# A minibinder on the helices of a DUF2508 family protein

We start with a 90-residue minibinder that lays two helices against the helical surface of its target, a bacterial DUF2508 family protein.

Here is the target: MIFSGKKRNPPKREEFLKNALKETQKSFENAYKGLENVDDPDLIDLFIYEINAANLRYKVLLRDIKNSETGKT

And here is the starting binder: SDEEEEEEVLKELEKIIEAKEEIVELIIEINEDNGDDDDDDFGDDFIKLLFKIVDIIVEKKLTRLPSGSSPEVQKAIDELVSEMKSVVKN

Structure prediction before any mutation:
Amino acid sequence: MIFSGKKRNPPKREEFLKNALKETQKSFENAYKGLENVDDPDLIDLFIYEINAANLRYKVLLRDIKNSETGKT
Amino acid sequence: SDEEEEEEVLKELEKIIEAKEEIVELIIEINEDNGDDDDDDFGDDFIKLLFKIVDIIVEKKLTRLPSGSSPEVQKAIDELVSEMKSVVKN
Repeated sequence: MIFSGKKRNPPKREEFLKNALKETQKSFENAYKGLENVDDPDLIDLFIYEINAANLRYKVLLRDIKNSETGKT
Repeated sequence: SDEEEEEEVLKELEKIIEAKEEIVELIIEINEDNGDDDDDDFGDDFIKLLFKIVDIIVEKKLTRLPSGSSPEVQKAIDELVSEMKSVVKN
């Protein structure tokens, strides 16, 4: 099932990707604030894990955006 | 040992810095493709946040080493961070 090669660029997908980027950026902001306020090594590691997950999510979203720009008109 | 712990922290920080560099490179590629738009502003504040995240992670991890970081490790980390930040032309 798929977004079957229609030429039109649906605004809701672009809006979804932009919103997902904003959510991921917020995750980075929240993790940064967490790191500013903690010295517990377990909490520091927790925020680092969250940052690593957010890195992966952001990278996937950026590739989706880049593919949308090149794979359609 | 303290030396083993320092080495583990260095490897952890290297991976974190490399992952952030990848993200920054992707942001720049997207901004270059949109060079006529203000999408640069979309990514610049976030790139600065990514740099601040690396800085505070390095601080929190190195400050926690029992004897502090050796000058050699500190220099290696500083070079990695500088390389990451140099991806941005400003």

The binder's first helix runs along the target's Asn55, Tyr58, Lys59 and Leu62. Its second presents a hydrophobic stripe to the target's Phe28, Tyr32, Leu35 and Ile51, followed by lysines that pair with the target's Asp39 and Asp45.

All structures and outcomes here are computed predictions, plausible but untested by experiment. In each round we compare a variant with the parent, the best design so far, and carry its substitutions forward only if it does better.

## Glu5Ala and Asp33Tyr

The binder's Glu5 has no lasting target contact, while Asp33 sits near a like charge, the target's Glu69. The predicted interface is worse than the parent's. Ala5 stays free, Tyr33 rests against target Glu14, and the first helix rearranges its contacts. We can't separate the two effects here.

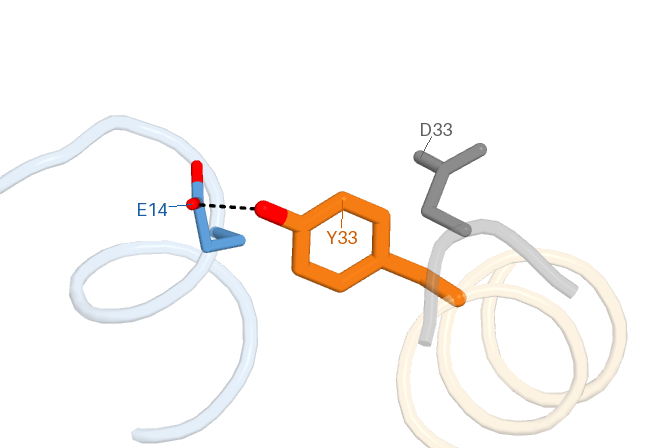
Asp33Tyr, with the old binder overlaid on the new pose, shows the old side chain in gray, the new in orange and target Glu14 in blue. Throughout, dashed lines are the polar contacts of just the one model drawn; only those that persist from model to model count as bonds in the text.

## Ala19Pro and Ile53Leu

Our Ala19 grazes target Asn55, and our Ile53 nestles among target Phe28, Tyr32 and Ile51. Together, the substitutions are a predicted setback for binding. Leu53 keeps those neighbours and Pro19 still grazes Asn55, but the binder shifts, possibly because proline distorts the first helix.

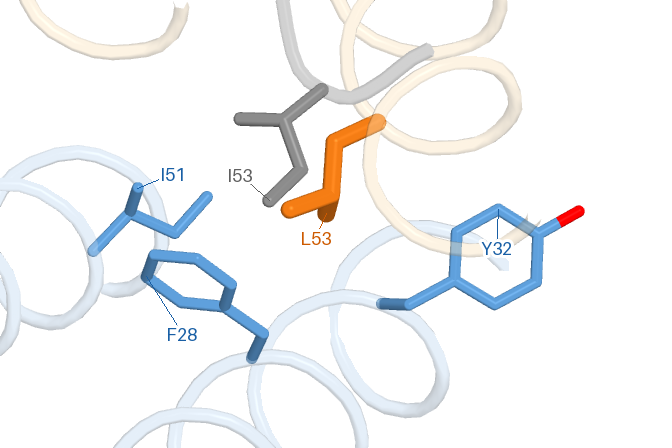
Ile53Leu among target Phe28, Tyr32 and Ile51.

## Glu12Leu and Glu22Asp

The binder's Glu12 lies near target Asp45, and its Glu22 forms a salt bridge with target Lys59. This variant is expected to lose affinity. The binder moves, placing Leu12 on target Ile48 and Asp22 against target Tyr58 and Leu62. Losing the bridge may outweigh any relief from repulsion.

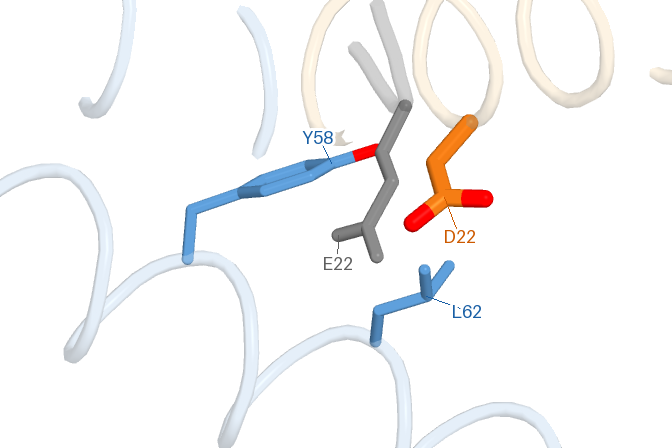
Glu22Asp beside target Tyr58 and Leu62.

## Gly43Ala and Ile56Leu

Our Gly43 has no regular partner, while Ile56 touches target Tyr32, Leu35 and Glu36. Relative to the parent, modelled affinity decreases. Ala43 remains free and Leu56 keeps the same partners, so the contacts don't explain the loss.

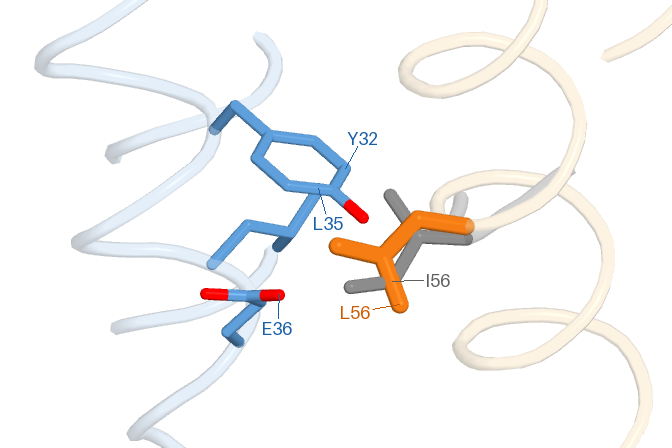
Ile56Leu with target Tyr32, Leu35 and Glu36.

## Lys52Asp

The binder's Lys52 lies against target Tyr32. In predicted binding, the advantage goes to the parent. Asp52 still reaches the ring, but the binder repositions. A short acid probably suits this spot less well, with target Glu29 and Glu36 flanking the tyrosine.

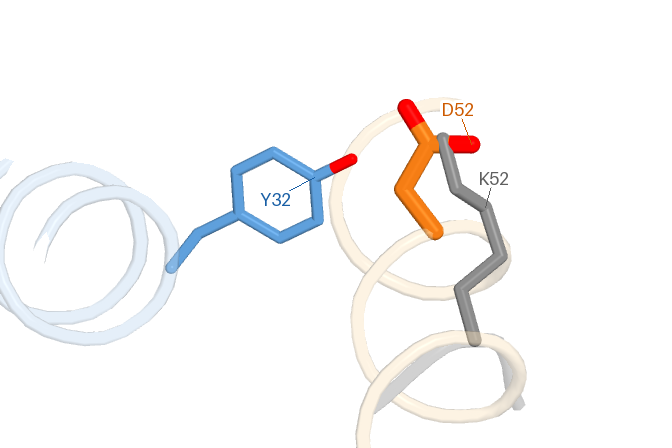
Lys52Asp against target Tyr32.

## Asp33Tyr

Now we change only the binder's Asp33, the acid near target Glu69. The modelled interface is worse than the parent's. Tyr33 merely brushes target Glu14, and the shifted binder loses its salt bridge to target Lys59. The ring apparently gains too little to compensate.

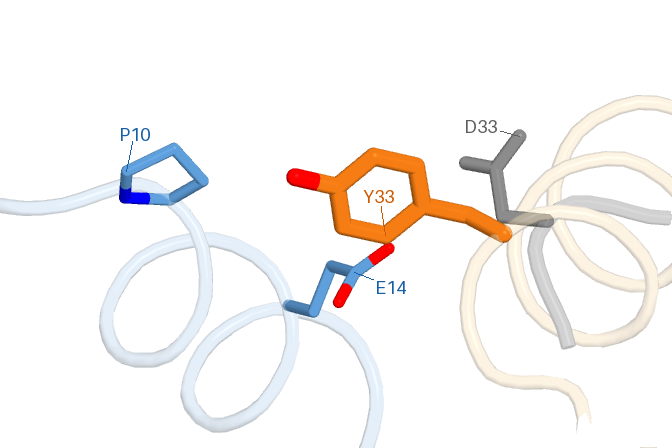
Asp33Tyr near target Pro10 and Glu14.

## Phe51Lys

Our Phe51 makes no consistent contact with the target. Lysine here is a computed setback for binding. It finds no partner either, yet the pose changes. Perhaps the phenylalanine supports the binder's own fold.

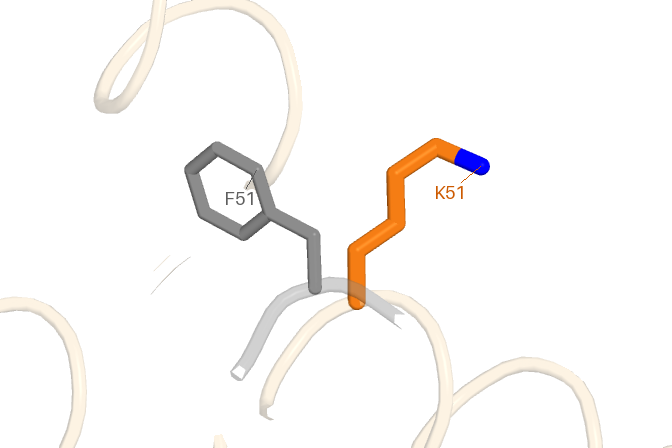
Phe51Lys, with no target residue close enough to draw.

## Glu12Asp and Glu29Asp

We shorten two binder acids: Glu12, near target Asp45, and Glu29, paired with target Lys66. The variant is predicted to lose affinity. Asp12 touches target Ile48 and hydrogen-bonds to target Asn52, while Asp29 disengages. The binder shifts and gives up its bridges to target Lys59 and Lys66, which may be the cost.

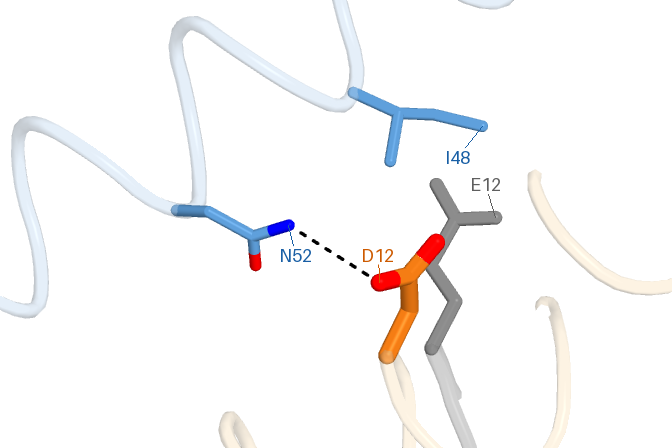
Glu12Asp beside target Ile48 and Asn52.

## Glu22Asn

Here a neutral amide replaces our Glu22, the salt-bridge partner of target Lys59. Predicted affinity increases over the parent's. Asn22 hydrogen-bonds to target Asn55 and Lys59, and the binder resettles so that its Lys15 reaches target Tyr49 and Asn52. This polar network seems worth more than the bridge. We carry Glu22Asn forward.

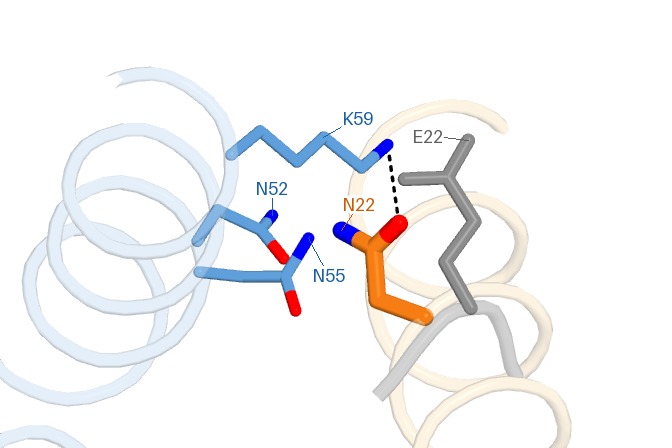
Glu22Asn with target Asn52, Asn55 and Lys59.

## Lys52Asp and Arg64Val

In the new parent, Lys52 rests on target Tyr32, and Arg64 pairs with target Asp39. The computed binding comparison favors the parent. Asp52 stays on the ring, while Val64 trades the salt bridge for contact with target Pro41. Removing positive charges probably hurts along this acidic stretch.

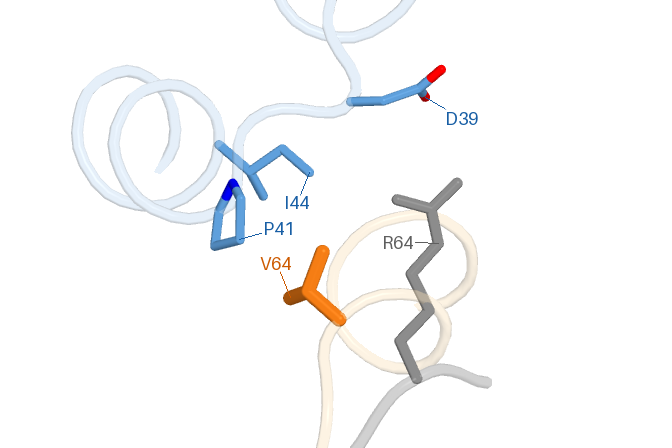
Arg64Val near target Asp39, Pro41 and Ile44.

## Phe42Tyr and Leu49Pro

Our Phe42 covers target Leu21, Lys22 and Gln25, and our Leu49 covers target Phe28, Glu29 and Tyr32. The predicted interface is far worse than the parent's. In an altered pose, Tyr42 hydrogen-bonds to the backbone of target Lys18, and Pro49 hardly reaches Phe28. Lost packing and a helix strained by proline are plausible causes.

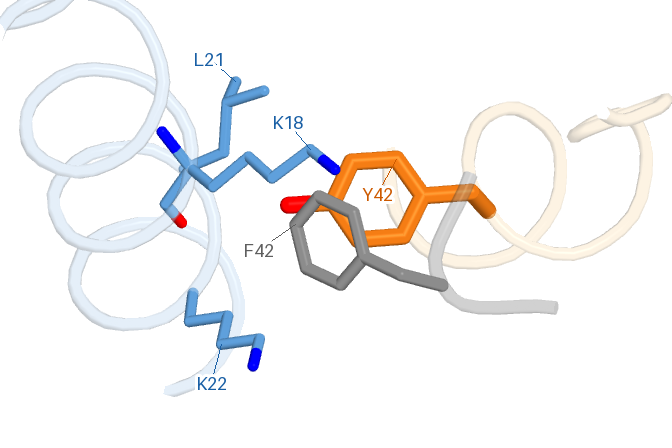
Phe42Tyr beside target Lys18, Leu21 and Lys22.

## Phe46Tyr and Ile53Val

The binder's Phe46 sits on target Leu21, Thr24, Gln25 and Phe28, and its Ile53 on target Phe28, Tyr32 and Ile51. This pair is a large predicted setback for binding. Val53 keeps its partners, but the binder moves, and Tyr46 leaves Leu21 and Thr24 for target Tyr58 and a hydrogen bond to target Asn55. The hydroxyl may draw the ring away, while valine may fill less space.

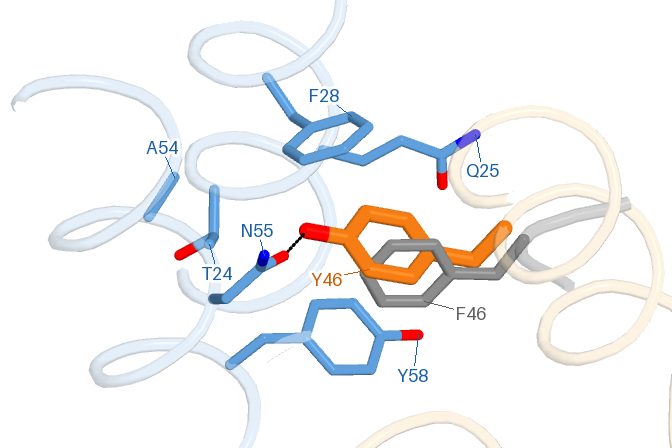
Phe46Tyr among target Gln25, Phe28, Asn55 and Tyr58.

## Ala19Thr and Glu25Leu

Our Ala19 makes a backbone hydrogen bond to target Asn52, and our Glu25 skims target Lys59. The variant is expected to gain affinity. Thr19 both hydrogen-bonds to Asn52 and presses against it, while Leu25 has no stable partner. Threonine's hydroxyl and methyl may suit this spot, though leucine could help by steadying the helix. Both join Asn22 in the parent.

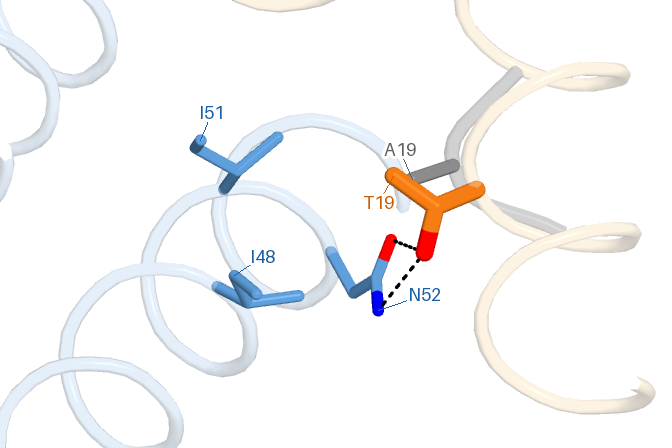
Ala19Thr with target Ile48, Ile51 and Asn52.

## Asp33Tyr and Leu49Phe

The binder's Asp33 is now free of the target, and its Leu49 still lies on target Phe28, Glu29 and Tyr32. Modelled affinity falls sharply from the parent's. Tyr33 meets target Leu62, Ile65 and Lys66 and hydrogen-bonds to target Glu69, while Phe49 keeps leucine's neighbours. Hydrogen bonds to target Tyr49 and Lys59 disappear, suggesting that added bulk unsettles the first helix.

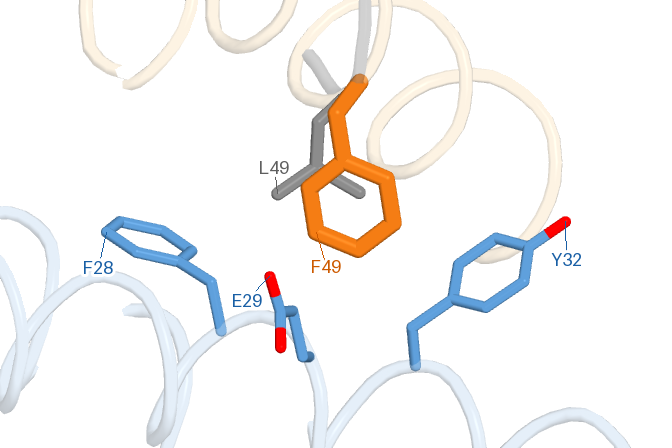
Leu49Phe against target Phe28, Glu29 and Tyr32.

## Leu49Phe

Now we change only our Leu49, on target Phe28, Glu29 and Tyr32. In predicted binding, the parent has a large advantage. Phe49 touches the same residues, but first-helix contacts with target Tyr49, Asn52 and Asn55 drop away. So this substitution is costly by itself, probably because the ring is too large.

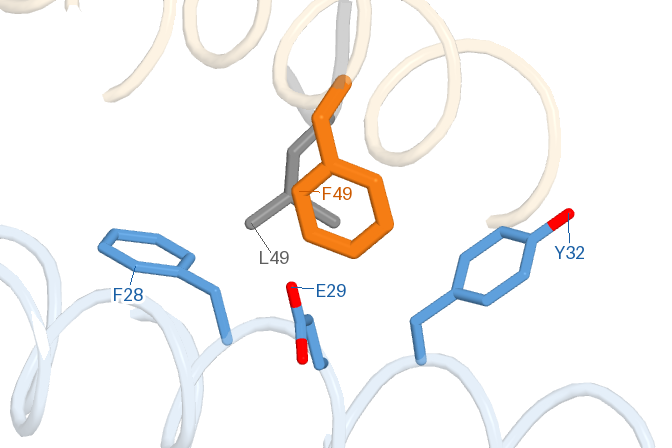
Leu49Phe with target Phe28, Glu29 and Tyr32.

## Asp33Tyr and Arg64Val

We replace the binder's unengaged Asp33 and its Arg64, which pairs with target Asp39. The computed interface is worse than the parent's. Tyr33 again lies along the target from Leu62 to Glu69, and Val64 touches target Pro41. That packing seemingly can't repay the lost salt bridge and hydrogen bonds to target Tyr49 and Lys59.

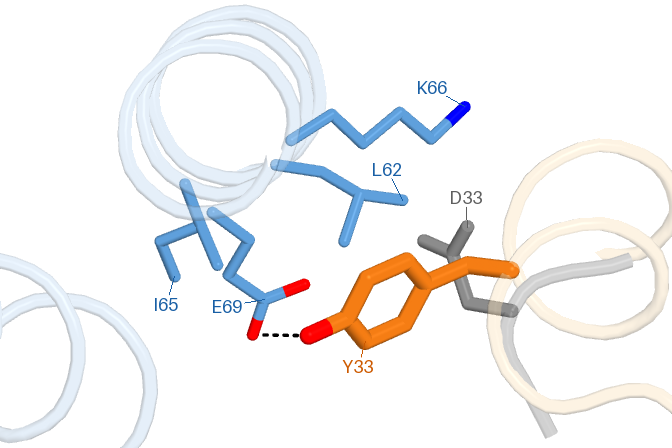
Asp33Tyr among target Leu62, Ile65, Lys66 and Glu69.

## Lys52Asp and Lys61Trp

Our Lys52 touches target Tyr32, while our Lys61 pairs with target Asp45 and lies across target Ile48. These substitutions are a major setback for predicted binding. Asp52 keeps its neighbour, but Trp61 holds on to nothing. Both changes remove positive charge, and both may contribute.

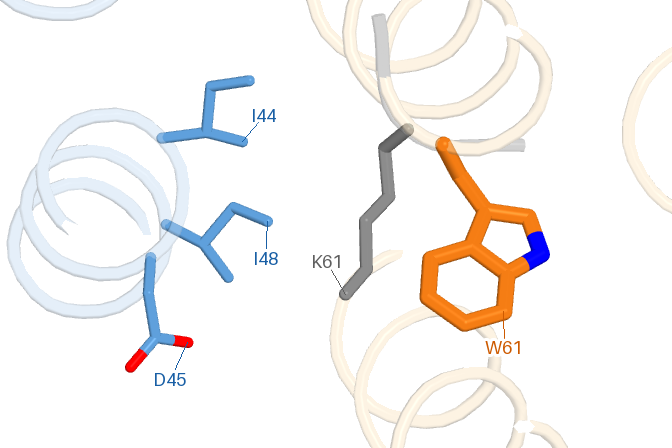
Lys61Trp near target Ile44, Asp45 and Ile48.

## Ile56Leu and Lys61Trp

The binder's Ile56 contacts target Tyr32, Leu35 and Glu36, and its Lys61 contacts target Asp45 and Ile48. Expected affinity drops steeply from the parent's. The pose changes, with Leu56 retaining its partners and Trp61 again disengaged. The missing salt bridge is a shared suspect, though we haven't seen Lys61Trp alone.

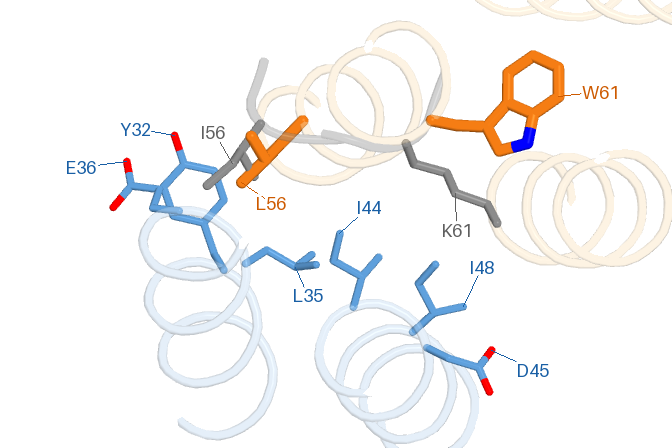
Ile56Leu and Lys61Trp with target Tyr32, Leu35, Glu36, Ile44, Asp45 and Ile48.

## Asn22Asp

Our Asn22 leans on target Asn55 and hydrogen-bonds to target Lys59. Predicted binding strongly favors the parent. Asp22 ends up against target Tyr58 and Leu62, and the displaced binder loses hydrogen bonds to target Tyr49 and Asn52. The side chains are almost the same size, so the neutral amide is probably what matters.

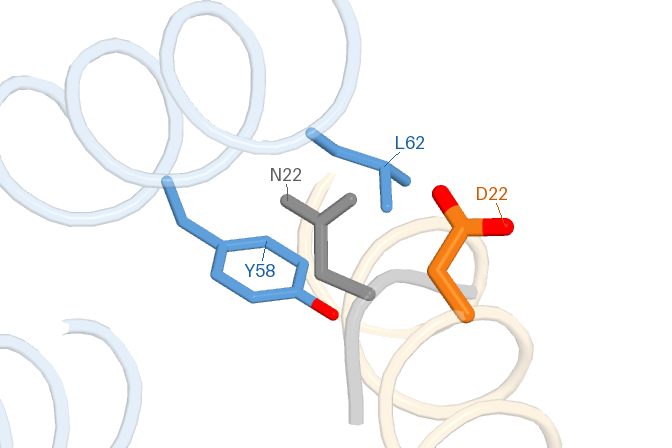
Asn22Asp beside target Tyr58 and Leu62.

## Glu22Asn, Ala19Thr and Glu25Leu together

Our best design carries these three substitutions. Its interface is modelled with confidence, and it is predicted to bind better than the starting design.

Here is its sequence: SDEEEEEEVLKELEKIIETKENIVLLIIEINEDNGDDDDDDFGDDFIKLLFKIVDIIVEKKLTRLPSGSSPEVQKAIDELVSEMKSVVKN

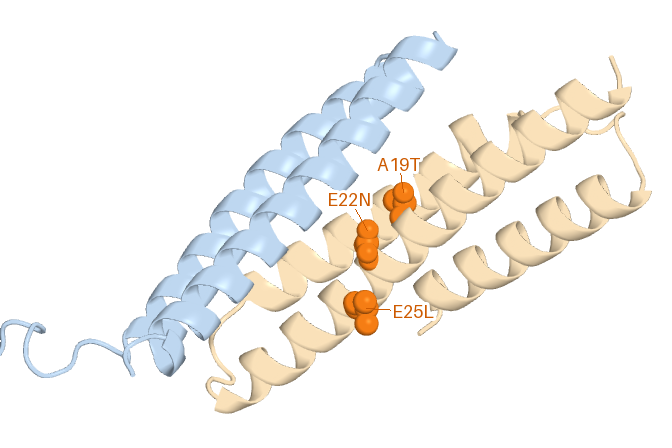
The whole complex, with the target in pale blue, the binder in pale orange and the substituted side chains as orange spheres.

So what does this target want? On the binder's second helix, the predictions favor keeping the hydrophobic stripe of Phe42, Phe46, Leu49, Ile53 and Ile56 over the target surface around Phe28 and Tyr32. They also favor positive side chains at binder positions 52, 61 and 64, facing target Tyr32, Asp45 and Asp39. Of these positions, only 49 and 52 are tested singly.

On the first helix, they favor small, neutral hydrogen-bonding side chains: Asn22 facing target Asn55 and Lys59, and Thr19, introduced alongside Leu25, facing target Asn52.

They argue against an acid at binder position 22 or 52, an aromatic ring at 33 or 49, proline within either helix, and lysine in place of Phe51, even though that residue makes no lasting contact with the target.